Q: What surface of the target, a lysozyme from Enterobacterales, does this 69-residue minibinder cover?

Target: MPKLPPALRKKLLAAILSGASLLGITATYTGYWEGKVNTTYLDPVKIPTICYGHTGPDVKPGMYKTDAECLALLEKDLGGAFQAIDRYVTAPLTDGQRVALASFIYNVGVGKFRKSTLLKLINAGEMPASCKEYPRWIRAGGEVLPGLRDRRNADEWLCTFDLPKAD

Starting binder: DADLGAFLANSDNSDRLRRKFRRVLRPLENNDDDAAVRLLLSFSEDDRKLFAKFYKEVIKRRRFFKFRR

The two are predicted to dock like this:
């Protein structure tokens, strides 16, 4: 089973041991994969973008946001992903599974999530099979991206609930 | 261990929590971040936050005082 990148493991453990909420833990995980730019930039199709890929009418040229402001903005944007989980997922999930799924929804969008085999398998109670769907989501613009492959392997790792029980 | 038992002594769920928290102590002691993260994310948020409090008030304080002597 592929492990999380070492830097991500440390960040997640630090967040957990500091008492971060599930939302804060998810923002830490998602932010690692999305990357952060503290000033406004134009994405490839010239949309003003800031922080962890946030867009919208609030993003203006020359804007700067601190690390804390970027994290808060990501947490707000992740609220939509968690709302989609609450609305469309009918099976129980561990918090690790919720982190992976919210990050996935943020990345691919609610529309693609709603139509996914991943969601169908979750709601059918087929959790091992649903976790194995993440590695299929490695393309952007028709091309396989190595960064997405790494991200989906991490999503699968979080999703897999075969951790050892106390003897 | 004894410290975990003392921390949880007044909880109605102390046996359940003692078992769950004990499973995380070994990975933390061994710097096995993968195992610690995976186990803690299998907890509910309430249980995870309670463990974070135990870690800060008991485990981290003992390592700090021992190191600081």

A: Mainly a hydrophobic patch formed by target L13, I16, L17 and I25, bordered by R9, D95, W157 and F161. All structures and binding outcomes here are computed predictions, not measurements.

Q: Does the R38G/F43Y/R48P/Y55I combination make the binder less effective?

A: Yes, far less effective, by prediction. Binder R38 originally hydrogen-bonds to the backbone of target W157, and binder R48 forms a salt bridge with target D95. The mutant has no reliable placement, perhaps because glycine and proline destabilize their helices.

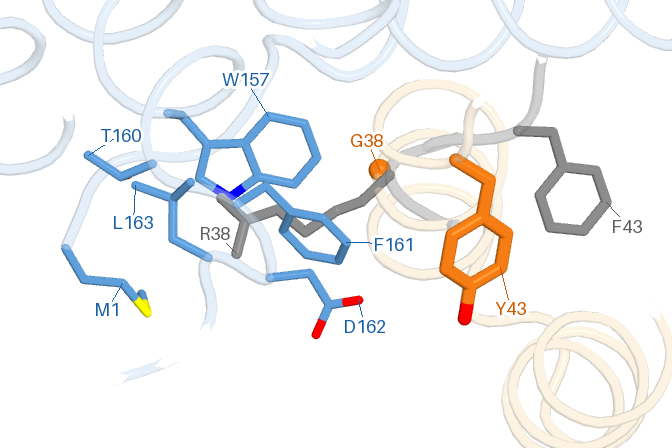
R38G and F43Y near target W157 and F161, with old side chains gray, new ones orange and target residues blue. Throughout, dashed lines are the polar contacts of just the one model drawn; the text goes by what most predictions agree on, which may be fewer bonds.

Q: Should L41R/E45D/R48E/A52G be avoided?

A: Yes, predicted binding drops sharply, leaving the pose uncertain. L41R puts a charge where leucine meets target I16 and I25, and R48E may repel target D95.

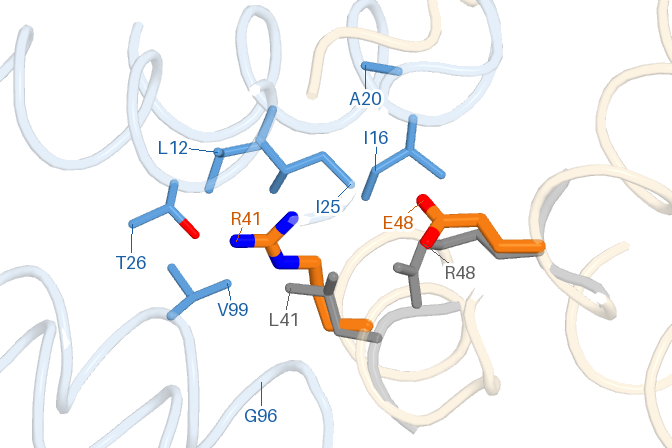
L41R and R48E, overlaid on the earlier pose, near target I16 and I25.

Q: Does R38N/L40D/F43M/R48K enhance binding?

A: No, it greatly reduces modelled binding. No convincing complex forms. R48K keeps its charge, but L40D replaces a leucine resting on target I16 with an acid, probably costly to bury.

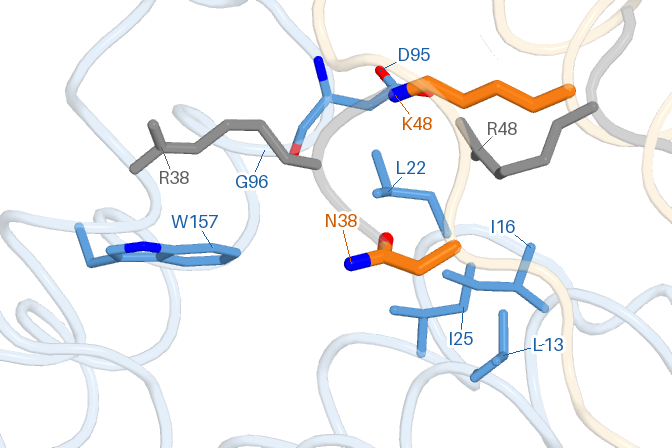
R38N and R48K, overlaid on the earlier pose, near target W157 and D95.

Q: Claim: the D33S/R38H/L41F/Y55L mutant beats the running best. Agree or disagree?

A: Disagree; it is predicted to bind far worse. Binder F41 reaches further, to target V99 and L158, but binder A36, V37 and S42 lose target L13, L12 and F161, respectively. The ring may displace its helix, and R38H also gives up the hydrogen bond to target W157.

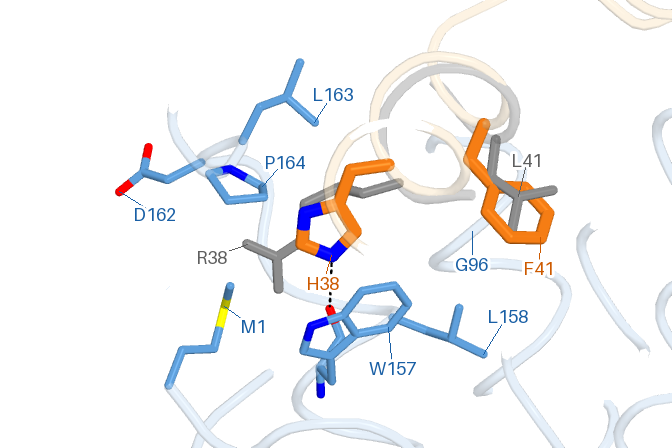
L41F and R38H near target G96, W157 and L158.

Q: Real talk, is V37L/L39E/S44D/R48L bad news for binding?

A: Yes, computed binding suffers badly. The binder's position becomes unclear. R48L removes the charge paired with target D95, while S44D adds an acid nearby, plausibly turning attraction into repulsion.

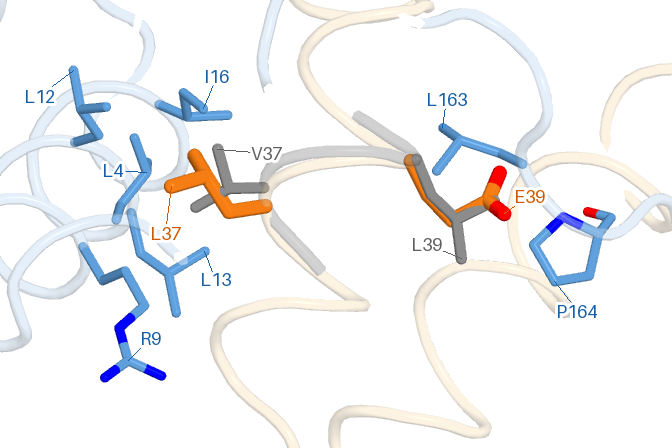
V37L and L39E, overlaid on the earlier pose, near target L12, L13 and L163.

Q: Would D34N/L40D/K49F/F51E make the binder better?

A: Probably not; the prediction looks much worse, without a dependable pose. Binder L40 and F51 cover target I16 and L17, greasy side chains unlikely to welcome acids.

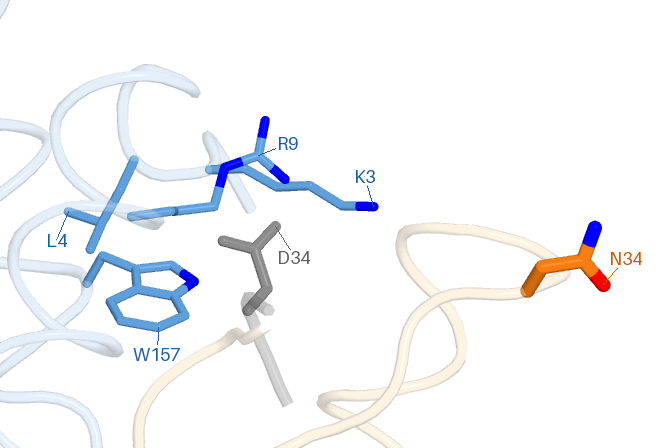
D34N, overlaid on the earlier pose, near target K3, R9 and W157.

Q: Does L28F/D33E/L41I/E45P render the binder less effective?

A: Yes, it is expected to be far less effective. Binder E33 gains salt bridges with target R9 and K10, but L41I loses target I25 and G96, and E45P loses a hydrogen bond to the backbone of target L22. Those losses may outweigh the gains.

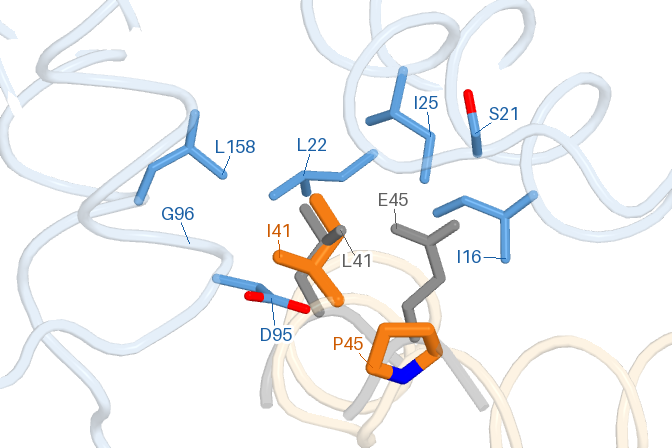
L41I and E45P near target I16, L22 and I25.

Q: Should D34Q/R38E/K53E/R61K be avoided?

A: No, it boosts predicted binding, so this mutant replaces the start as the running best. Binder Q34 trades a salt bridge with target R9 for hydrogen bonds to that arginine and the backbone of target L4. Binder E38 hydrogen-bonds to target W157 and leans on target F161, which binder L41 now reaches while leaving target G96. The other mutations lack lasting contacts, so D34Q and R38E seem likelier contributors, though neither is isolated.

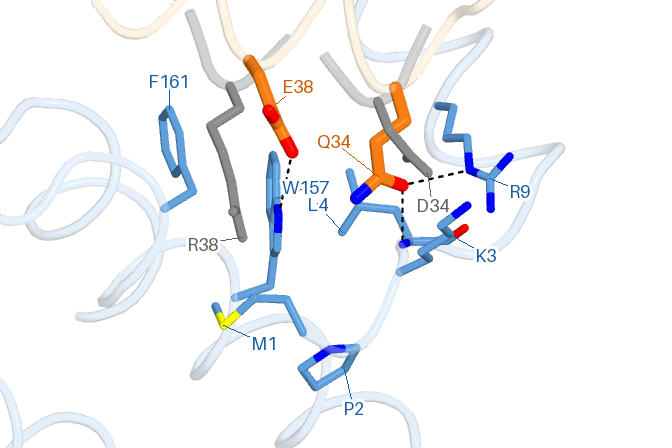
D34Q and R38E near target L4, R9, W157 and F161.

Q: Does L28F/D33W/Q34K/E45Q enhance binding?

A: No, modelled binding falls steeply, and the docking is unresolved. D33W removes an acid that now pairs with target K10, and Q34K may be repelled by target K3 and R9.

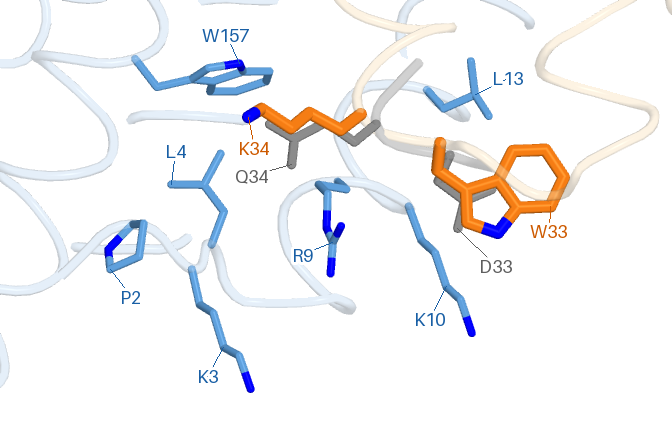
Q34K and D33W near target K3, R9 and K10.

Q: Claim: Q34V/A36I/F43R/Y55F improves on the running best. Agree?

A: Disagree; computed binding is far worse. Binder V34 still touches target R9 but cannot make glutamine's hydrogen bonds. Binder I36 stays on target L13 while binder L28 leaves it, possibly crowded out.

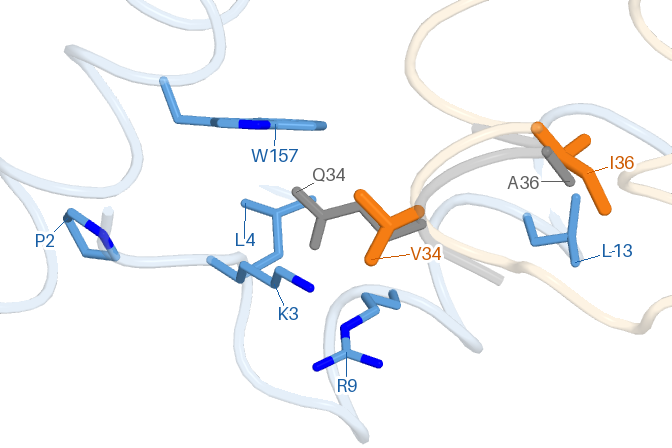
Q34V and A36I near target L4, R9 and L13.

Q: Is N13E/R23P/Y55W/F64E bad news for binding?

A: No, good news: predicted binding rises, and all these mutations join the running best. Only binder position 55 steadily touches the target, at L17 before and after, and tryptophan's larger ring may cover that leucine better. Yet no new contact appears, and binder V37 loses target L12, so the contacts leave the cause open.

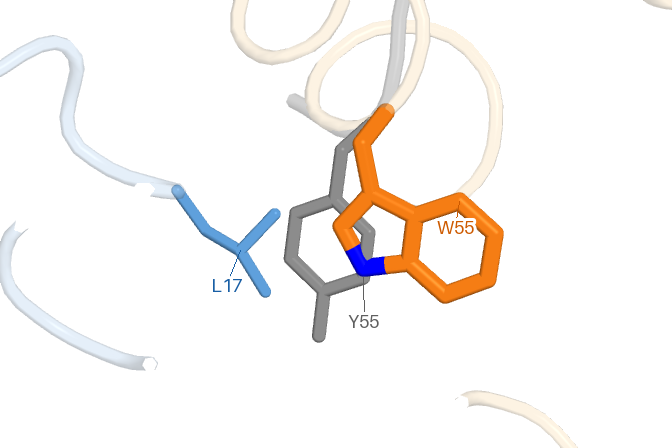
Y55W beside target L17.

Q: Would Q34D/V37F/K49N/W55M make the binder better?

A: Probably not; it looks far worse in the prediction. Binder F37 spreads onto target L4, L12 and I16, among others, but binder L41 loses target I16 and I25, perhaps displaced by the ring. W55M also lets go of target L17.

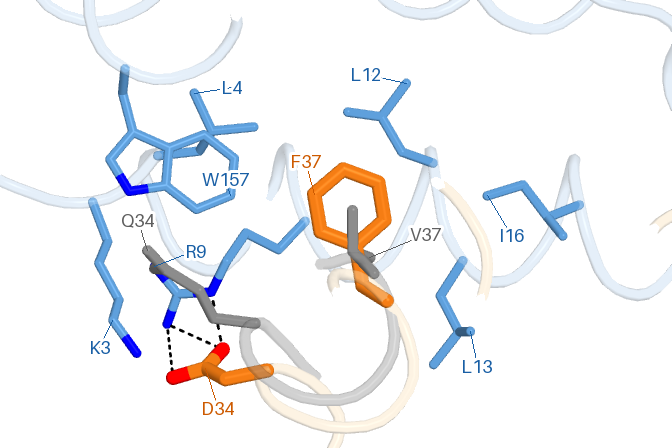
V37F and Q34D near target L4, R9, L12 and I16.

Q: Does V37F/E38V/E45H/A52V leave the binder less effective?

A: Yes, much less, as modelled. Again binder F37 reaches target I16 while binder L41 loses target I16 and I25, strengthening the case for crowding. E38V and E45H also forfeit hydrogen bonds to target W157 and L22.

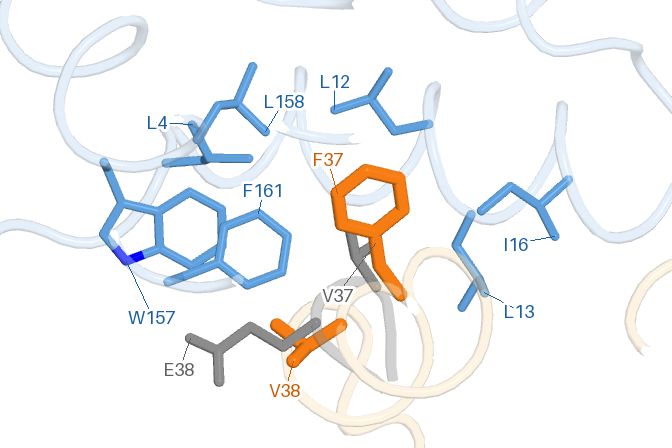
V37F and E38V near target I16, W157 and F161.

Q: Should S42D/F43Y/E45L/K56N be avoided?

A: Yes, expected binding plunges, with no trustworthy arrangement. E45L removes the carboxylate that accepts a hydrogen bond from the backbone of target L22, and S42D may repel target D162.

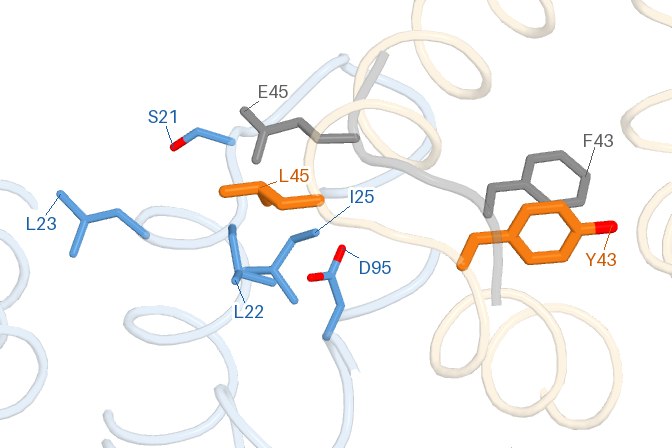
E45L and F43Y, overlaid on the earlier pose, near target S21, L22 and D95.

Q: Does D33N/Q34N/L40I/F43L enhance binding?

A: No, predicted binding is greatly reduced. Though the mutations are conservative, no clear pose emerges to explain this. D33N removes the charge facing target K10, and the shorter binder N34 may not reach the backbone of target L4.

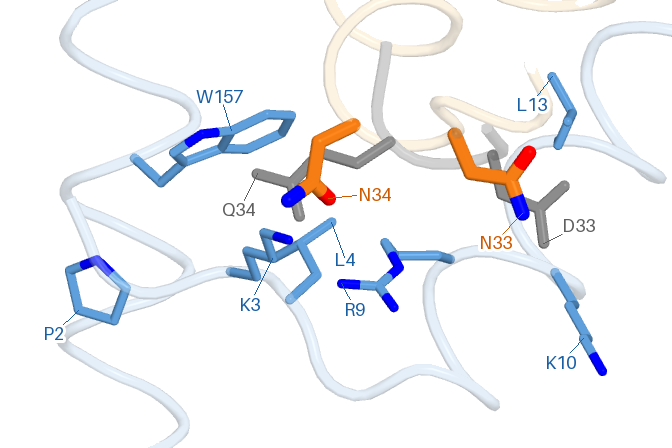
Q34N and D33N near target L4, R9 and K10.

Q: Claim: L40R/L41V/F43M/A52F binds better than the running best. Agree?

A: Disagree; it is computed to bind far worse, and its placement is doubtful. Binder L40 and L41 both lie against target I16, so charging one and shortening the other probably spoils that packing.

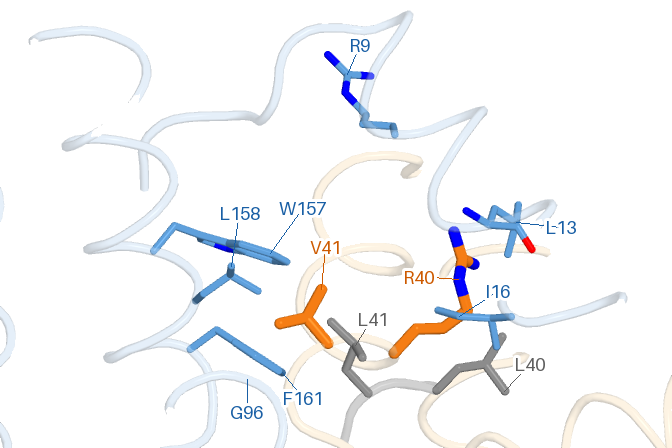
L41V and L40R, overlaid on the earlier pose, near target I16 and F161.

Q: Frankly, is Q34F/E38F/L41G/E45Y bad news?

A: Yes, modelled binding suffers heavily, and no settled complex appears. Aromatic rings replace side chains that hydrogen-bond to target L4, W157 and L22, while L41G likely leaves a cavity over target I16, I25 and F161.

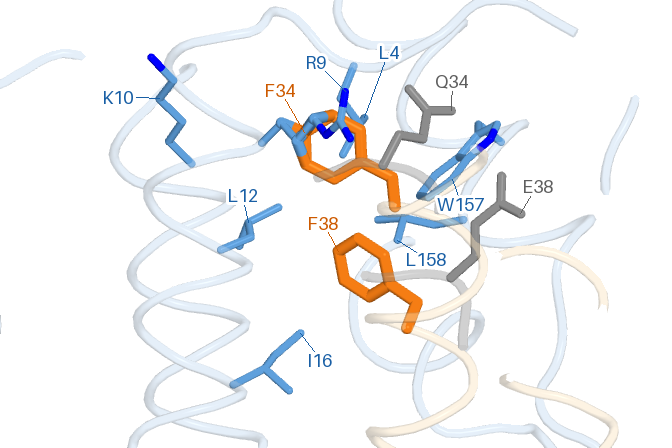
Q34F and E38F near target L4, R9 and W157.

Q: Which design is best overall?

A: The one combining D34Q/R38E/K53E/R61K with N13E/R23P/Y55W/F64E. It is predicted to bind far better than the start, with a confidently modelled interface.

Final binder: DADLGAFLANSDESDRLRRKFRPVLRPLENNDDQAAVELLLSFSEDDRKLFAEFWKEVIKKRREFKFRR

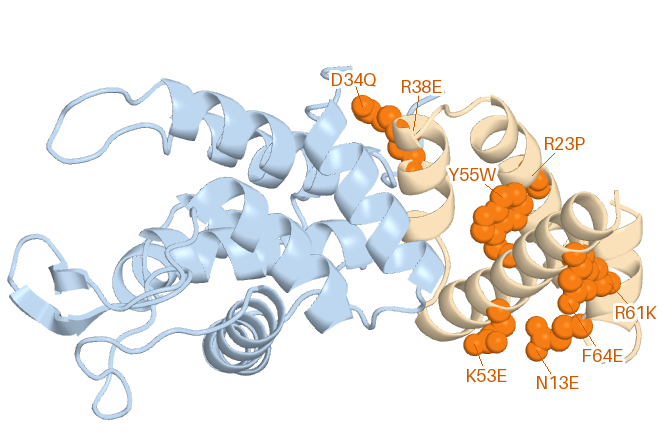
The final complex, with the target pale blue, the binder pale orange and side chains that differ from the start as orange spheres.

Q: What does this target want from a binder?

A: The predictions favor a hydrophobic center: binder L28, A36 and V37 on target L13, leucines at binder 40 and 41 on target I16, and binder F51, A52 and W55 around target L17.

At the rim they favor matched polar groups: binder D33 and R48 pairing with target K10 and D95, and binder Q34, E38 and E45 hydrogen-bonding to target L4, W157 and L22.

They disfavor charge at binder 40 or 41, resizing binder L41, a bulky ring at binder 37, and stripping away the rim's hydrogen bonds or salt bridges. Because every mutant combines several mutations, each single-position preference remains an inference.